Researcher: The target is small ribosomal subunit protein bS20 from Bifidobacterium longum subsp. infantis: MANIKSQKKRVLTNEKAHLRNVAVKSGLKTAIRATREAIAAGDKAAAEAAYKVAAQKLDKAAGAGVIHRNQAANRKSGLAVAINAL

The starting binder is an antibody Fv: VH: QVQLVQSGAEVKKPGSSVKVSCKASGGNFKYYYMHWVRQAPGQGLEWMGEILPYRDTTDYNQRFKGRVTITADESTSTAYMELSSLRSEDTAVYYCARSHSPGYRARITIWGQGTLVTVSS VL: DIVMTQTPLSLSVTPGQPASISCRSSQSLENVFGETLLHWYLQKPGQSPQLLIYEVSNRASGVPDRFSGSGSGTDFTLKISRVEAEDVGVYYCMQGLQLPPTFGQGTKLEIK

Structure prediction before any mutation:
């Protein structure tokens, strides 16, 4: 009884963590795409607004351990440089 | 149509230094990563380092142990790679190469013609 | 460093016949954003490398559709459906996931 309950809790906890990571990465992808689309459109103001959202999501994902902080910093830097090139 | 034009071939003695230039024509020079890649005779490609002129940030392949210095001059749209304490093993063709997109380092699309550096006694 | 291993290191192909080049990486090349940073270059005799395929399967501008790339994770393939004389040279895979970027050893393609 106790081993079965402990095993079920552990499985549910692992699944919950997996689903959260998938949701976080999906949100990152959407925010990054919105920023890239605004950059491609040449709309600097829209790109800056979308960048703020993407940067916050990247920092949050790094803080939660979903991505490495270097990965977040590199993506933020690349998007910022592309916006400044407008 | 960005073109990268490199300085001419050099013959150097062991222990000396070489500085290769790479002039970019067209485009927003300072916003693109400029990479340096070398190829020893009959061998494969070896990445040496990169610079993003806009942020004046560099990254180096640690196997060169500080012998490589990469710089850029925005006013002339020229990147430089200096390799010090030359050895015979440093005989190679040295390429500059530019990233595809501003701020994104990974996709290298434009290559210079290469500069042969020969190190011999 | 991520090790990139190409096979074969040399190919001799009759014109019009297919060719296939394998590239394996010592770890996955997929980043957390779902991009797989594996690229293919061709260095024709006496020339600088040129990009053929980026991010596994995307042809660079001007690259004929007889070139195709596939794979995932650590195992990647470049295919040429019908080899032409202009395809001779050395093919390199490259990973752009981590510094330093690293190349495979190269695969020399010759016409028989």
């Amino acid at each position: 009884m106790a081993n079965i309950k402990s095993q079920k809790k552990r499985v549910l906890t692992n699944e919950k963590a997996h689903l959260r990571n998938v949701a976080v990465k999906s949100g990152l992808k959407t925010a990054i795409r919105a920023t890239r689309e605004a950059i491609a459109a040449g709309d600097k103001a829209a790109a800056e607004a979308a960048y703020k959202v993407a940067a916050q999501k990247l920092d949050k994902a790094a803080g939660a351990g979903v991505i490495h902080r270097n990965q977040a910093a590199n993506r933020k830097s690349g998007l910022a440089v592309a916006i400044n090139a407008l | 149509q960005v073109q990268l034009v490199q300085s001419g071939a050099e013959v150097k003695k062991p222990g000396s230094s070489v500085k290769v230039s790479c002039k970019a024509s067209g485009g927003n020079f300072k916003y693109y990563y400029m990479h340096w890649v070398r190829q020893a005779p009959g061998q494969g490609l070896e990445w040496m380092g990169e610079i993003l002129p806009y942020r004046d940030t560099t990254d180096y392949n640690q196997r060169f142990k500080g012998r490589v210095t990469i710089t850029a001059d925005e006013s002339t749209s020229t990147a430089y790679m200096e390799l010090s304490s030359l050895r015979s093993e440093d005989t190679a063709v040295y390429y500059c190469a530019r990233s595809h997109s501003p701020g994104y380092r990974a996709r290298i699309t434009i290559w210079g013609q290469g500069t042969l550096v020969t190190v011999s006694s | 460093d991520i090790v990139m291993t190409q096979t074969p290191l040399s190919l001799s192909v009759t014109p019009g016949q297919p060719a296939s080049i394998s590239c394996r990486s010592s770890q996955s090349l997929e980043n957390v954003f779902g991009e797989t940073l594996l690229h293919w270059y061709l260095q024709k005799p006496g020339q600088s490398p040129q990009l053929l395929i980026y991010e596994v399967s995307n042809r660079a501008s001007g690259v004929p559709d007889r070139f195709s790339g596939s794979g995932s994770g650590t195992d990647f393939t470049l295919k040429i459906s019908r080899v032409e004389a202009e395809d001779v040279g050395v093919y390199y895979c490259m990973q752009g996931l981590q510094l330093p970027p690293t190349f495979g050893q190269g695969t020399k393609l010759e016409i028989k």

Where does it sit?

Modeller: Mostly against helices. Numbering runs sequentially along each chain; binder residues are marked VH or VL, and unmarked ones are the target's. VH Y31, VH Y54, VH R55 and VH P102 together cover V81, A82, N84 and A85. VL V32 rests on I67 and Q71, VL F33 lies among L28, I32, L58 and R75, and VL E35 forms salt bridges with R36 and R75. All structures and changes in binding here are computed, not measured.

Researcher: What does VH Y54I do to complex formation?

Modeller: It is predicted to leave it about unchanged, so the parent, our best design so far, stays. This CDR-H2 tyrosine contacts V81 and hydrogen-bonds to N84, whereas isoleucine only grazes V81. New hydrogen bonds elsewhere, to the backbone of S77 and A85, may compensate.

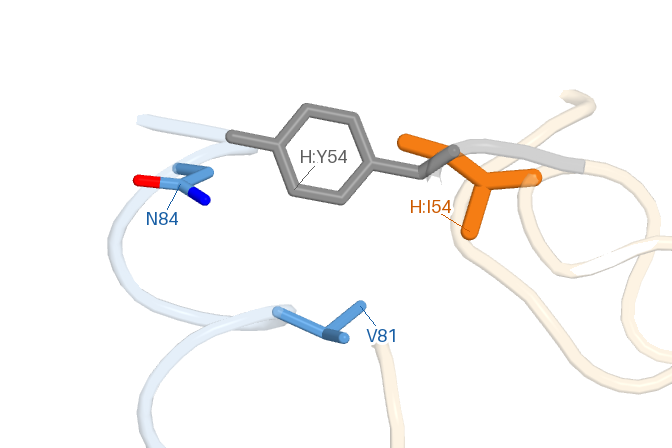
VH Y54I beside V81 and N84, with the old side chain gray, the new one orange and target residues blue. In every panel, a dashed line is a polar contact in that particular model; the text goes by what most predictions agree on, which may be fewer bonds.

Researcher: Does VH D56G+I108S reduce affinity?

Modeller: No, predicted affinity holds about steady, and the parent stays. Neither position, in CDR-H2 and CDR-H3 respectively, keeps contact with the target before or after, which may explain why smaller side chains are tolerated.

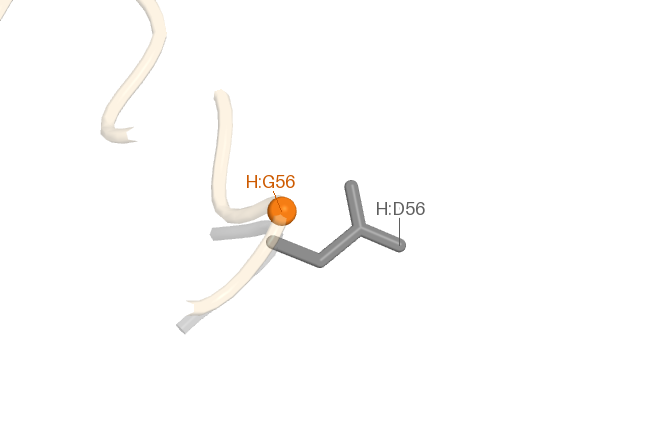
VH D56G, with no target residue close enough to draw.

Researcher: Does VH H100R+S101I with VL N58S give better affinity than the parent has?

Modeller: Yes, far better predicted affinity, and this variant becomes the parent. None of the old residues holds the target. Now the pose shifts: in CDR-H3, VH R100 meets A40 and VH I101 lies against R36, I39 and A40, while VL S58 in CDR-L2 brushes R33. VH Y104 gains a hydrogen bond to R36, though VH Y54 loses its bond to N84. Isoleucine plausibly suits that partly nonpolar patch, but no edit can be credited separately.

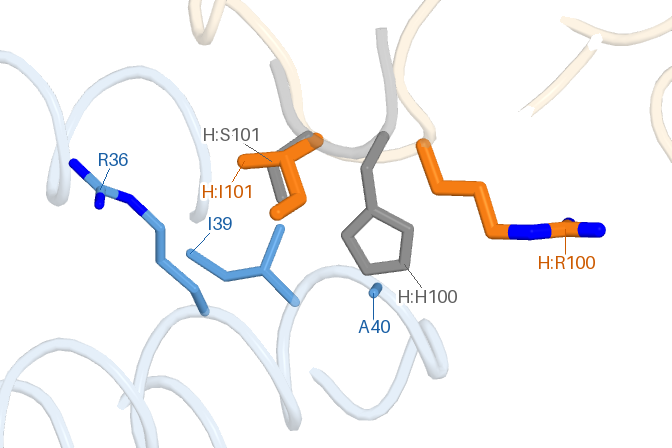
VH H100R+S101I near R36, I39 and A40, with the old binder laid onto the new pose.

Researcher: How does VH I101T+Y104P affect complex formation?

Modeller: It is predicted to be strongly disfavoured. VH T101 leaves the R36, I39 and A40 patch and merely skims A82. VH P104 loses the tyrosine's packing and hydrogen bond with R36. Neighbouring VH P102 also leaves A82 and A85, suggesting that the loop sits differently.

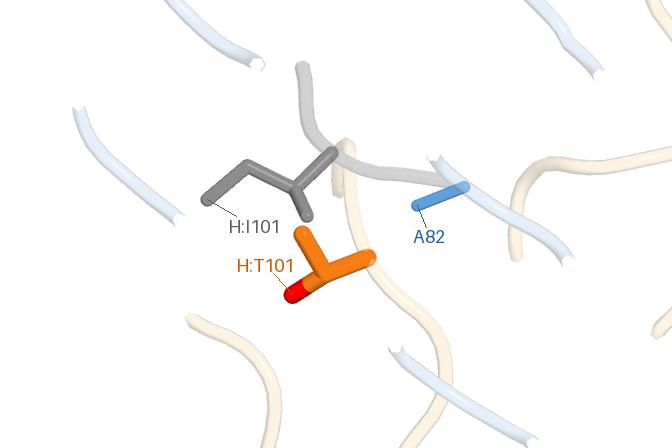
VH I101T near A82, with the old binder laid onto the new pose.

Researcher: Does VL E30K lower affinity?

Modeller: Yes, predicted affinity falls sharply. The CDR-L1 glutamate lightly touches K25, while lysine finds no lasting contact. The pose shifts, and VH I101 and VH Y104 lose R36. Repulsion from this positively charged target is a possible cause.

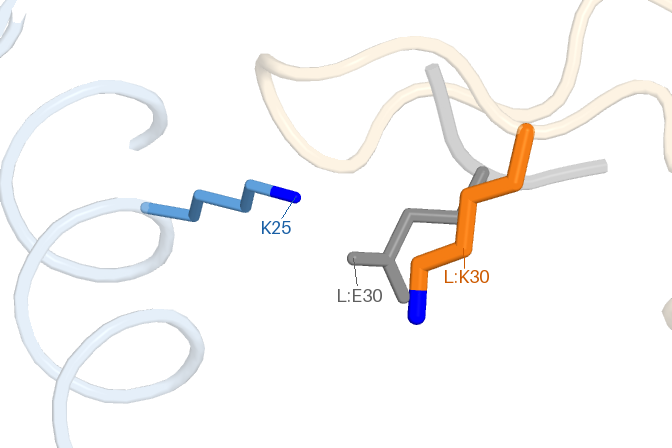
VL E30K beside K25.

Researcher: Does VH R100P+I101T improve on the parent's affinity?

Modeller: No, modelled affinity is poorer. Proline hardly reaches A40, where arginine rested, and threonine keeps I39 and A40 but loses R36. Both variants containing this threonine fare worse, consistent with a preference for isoleucine's larger nonpolar surface, although neither isolates it.

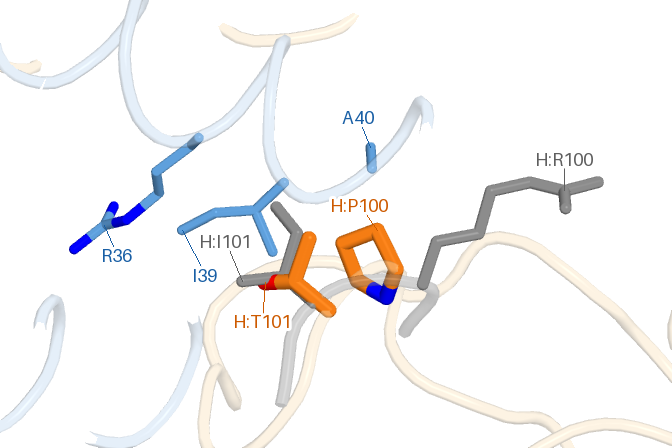
VH R100P+I101T beside R36, I39 and A40.

Researcher: What is the prediction for VH M34I+L52F+G103V?

Modeller: Complex formation is expected to be strongly disfavoured. These positions, one in each VH CDR, have no stable target contact in the parent. The variant cannot be placed reliably on the target, so contacts do not explain the loss.

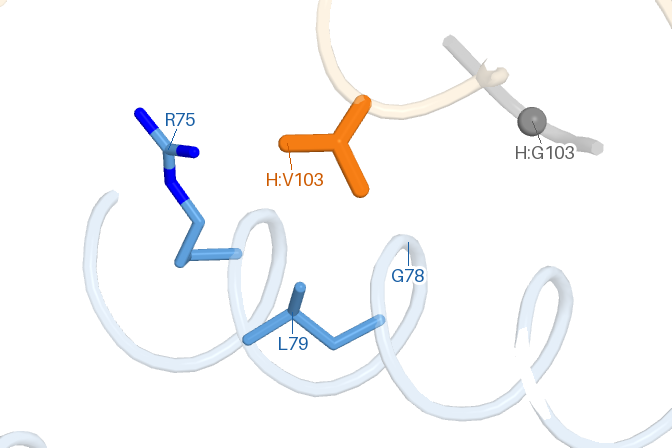
VH G103V near R75, G78 and L79, with the old binder laid onto the new pose.

Researcher: Does VH G103V alone reduce affinity?

Modeller: No, predicted affinity rises, making this the new parent. Where glycine has no steady contact, valine packs against V81, and VH Y31 and VH Y54 close on V81 too. Covering that nonpolar side chain probably helps. The preceding loss therefore seems to involve VH M34I, VH L52F or their combination with the valine.

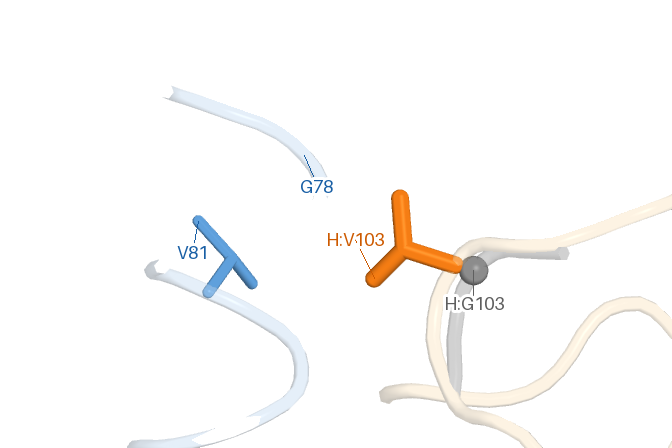
VH G103V beside G78 and V81.

Researcher: Does VH S99A+R107E+T109I bind better than this parent?

Modeller: No, its computed affinity is poorer. In CDR-H3, VH R107 pairs with E37, whereas VH E107 pairs with R36; the other edited positions stay off the target. VH R100 picks up E37 but also nears the like-charged R36. The hydrogen bond from VH Y104 to R36 and the salt bridge from VL E55 to R33 disappear, perhaps outweighing the new pairs.

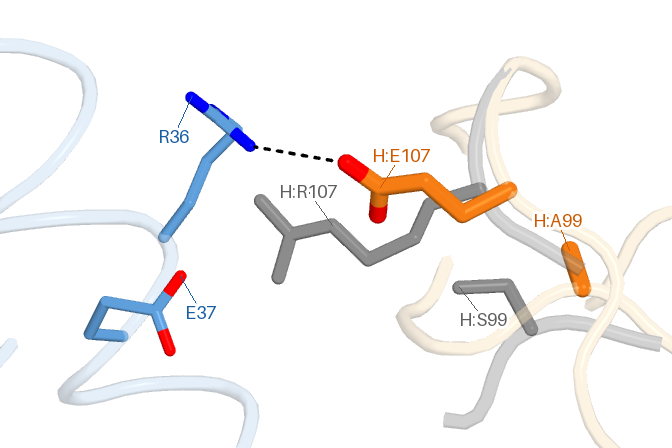
VH S99A+R107E near R36 and E37.

Researcher: What happens to complex formation with VL N31D?

Modeller: It is predicted to be heavily disfavoured. The CDR-L1 asparagine only brushes R75, and with aspartate no dependable pose emerges. That light contact does not explain so large a loss, but an acid near a target arginine is evidently no guaranteed gain.

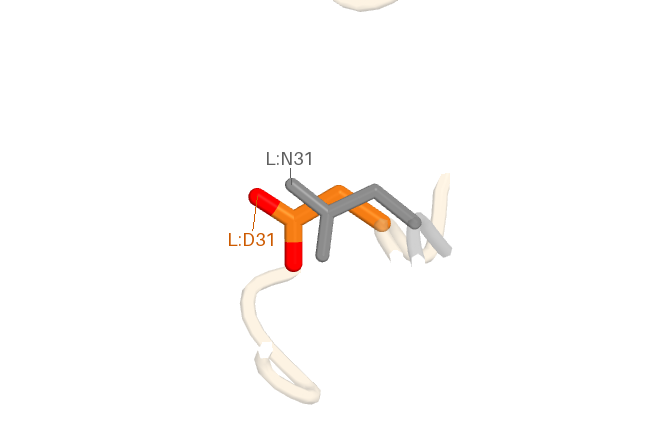
VL N31D, with the old binder laid onto the new pose and no target residue close enough to draw.

Researcher: Does VH R105T+R107E weaken binding?

Modeller: No, predicted affinity increases slightly, and this becomes the parent. VH position 105 stays off the target, and VH position 107 gives up its salt bridge to E37 without finding another partner. VH R100 takes over E37, while VH I101 and VH P102 gain contact with I39. Less positive charge in CDR-H3 may suit this basic target, but VH R107E also occurs in a poorer variant, so context seems to matter.

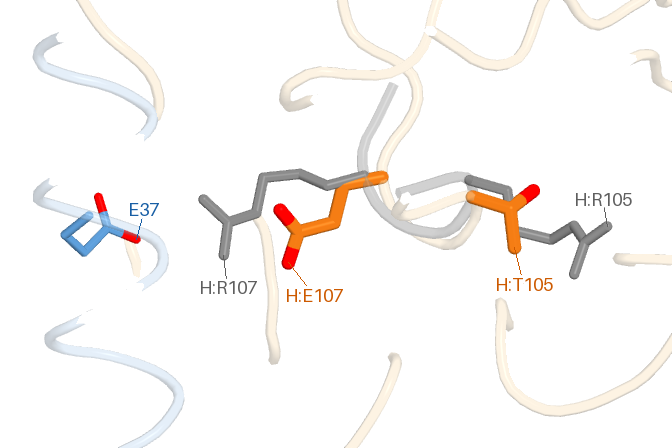
VH R105T+R107E near E37.

Researcher: Does VH V103Y+Y104W give better affinity than the parent has?

Modeller: No, poorer affinity is expected. VH Y103 keeps V81 and adds A85. VH W104 keeps R36 and reaches R75 and L79, but lacks the hydrogen bond to R36. Meanwhile VH Y31 and VH Y54 leave V81, and VH N28 loses its bond to the A85 backbone. The larger rings seem to gain contact at their neighbours' expense.

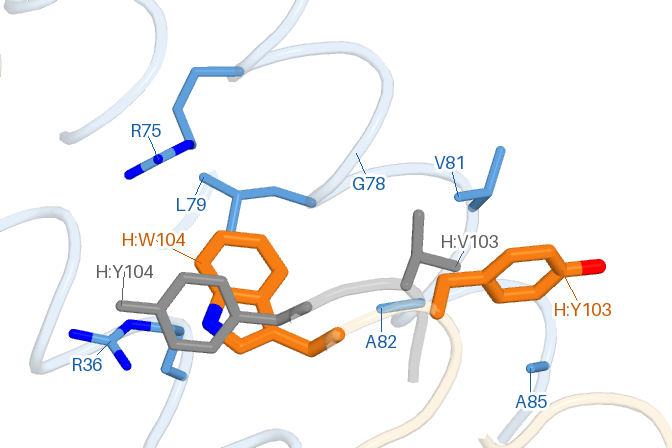
VH V103Y+Y104W among R36, R75, L79, V81 and A85.

Researcher: How does complex formation respond to VH V103Y+Y104Q with VL S58E?

Modeller: It is predicted to be strongly disfavoured. VH Y103 still contacts V81, but VH Q104 lets go of R36, and the same CDR-H1 and CDR-H2 contacts vanish again. VL E58 replaces serine's hydrogen bond to R33 with packing and a salt bridge, apparently too little to compensate.

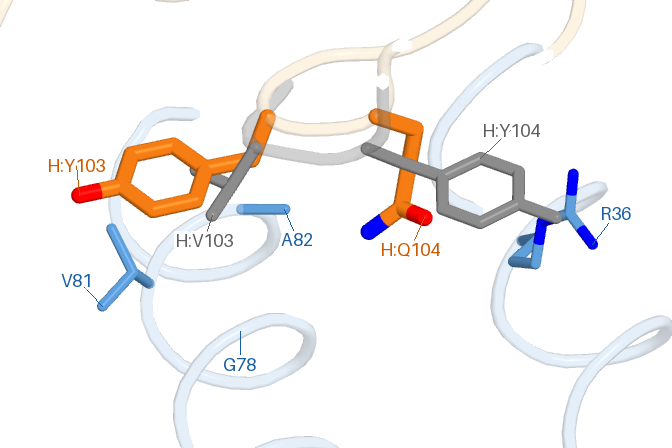
VH V103Y+Y104Q near R36, G78, V81 and A82.

Researcher: Does VH Y31I with VL F33S+G34D reduce affinity?

Modeller: Yes, predicted affinity drops steeply. In the parent, VH Y31 covers V81 and A85, and VL G34 skims K25 and K29. VL F33 nestles among I32, L58, I67, Q71 and R75, its backbone hydrogen-bonded to that of K29. The variant has no trustworthy pose. Removing aromatic rings or a flexible glycine could each be costly, and their effects cannot be separated.

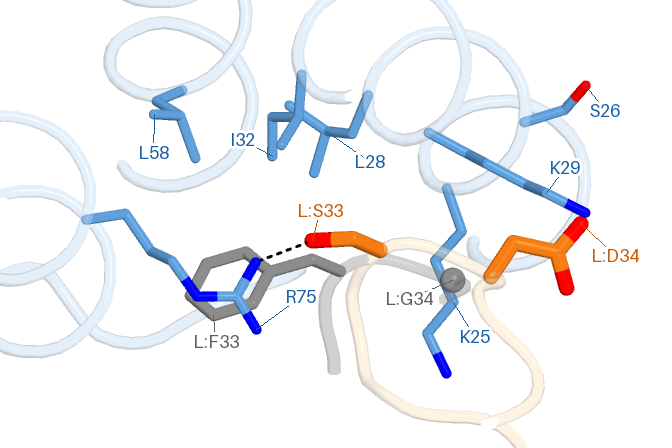
VL F33S+G34D near K25, K29, I32, L58 and R75.

Researcher: Which design is best overall?

Modeller: The one carrying VH H100R+S101I+G103V+R105T+R107E and VL N58S. It is predicted to bind far better than the start, with a confidently modelled interface: VH: QVQLVQSGAEVKKPGSSVKVSCKASGGNFKYYYMHWVRQAPGQGLEWMGEILPYRDTTDYNQRFKGRVTITADESTSTAYMELSSLRSEDTAVYYCARSRIPVYTAEITIWGQGTLVTVSS VL: DIVMTQTPLSLSVTPGQPASISCRSSQSLENVFGETLLHWYLQKPGQSPQLLIYEVSSRASGVPDRFSGSGSGTDFTLKISRVEAEDVGVYYCMQGLQLPPTFGQGTKLEIK

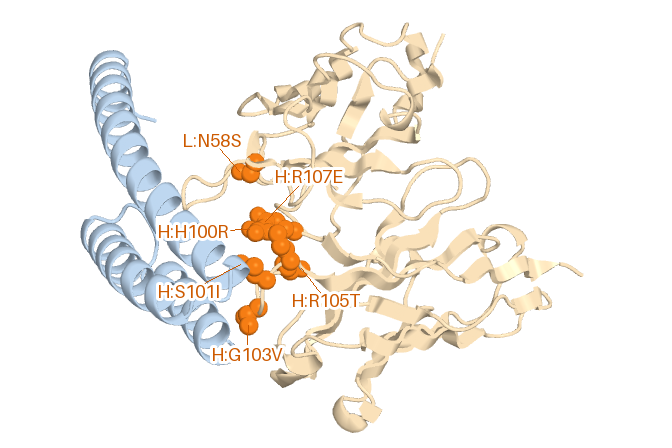
The whole final complex, with the target pale blue, the binder pale orange and side chains that differ from the start as orange spheres.

Researcher: What does this target want from a binder?

Modeller: The predictions favour compact nonpolar side chains in CDR-H3: VH I101 on R36, I39 and A40, VH P102 on I39, A82 and A85, and VH V103 on V81 alongside VH Y31 and VH Y54. Only the valine's benefit is isolated. They also favour keeping the ring and hydrogen bond of VH Y104 at R36, and nonpolar VL V32 and aromatic VL F33 around I67.

Complementary polar groups complete the modelled interface: VH R100 and VL Y54 meet E37, VL E35 pairs with R36 and R75, and VL E55 and VL S58 hold R33.

The predictions argue against VL E30K and VL N31D, although both positions make only light contact. Less certainly, because those edits come in combination, they disfavour threonine at VH 101, tyrosine at VH 103, and replacing VH Y104 or VL F33.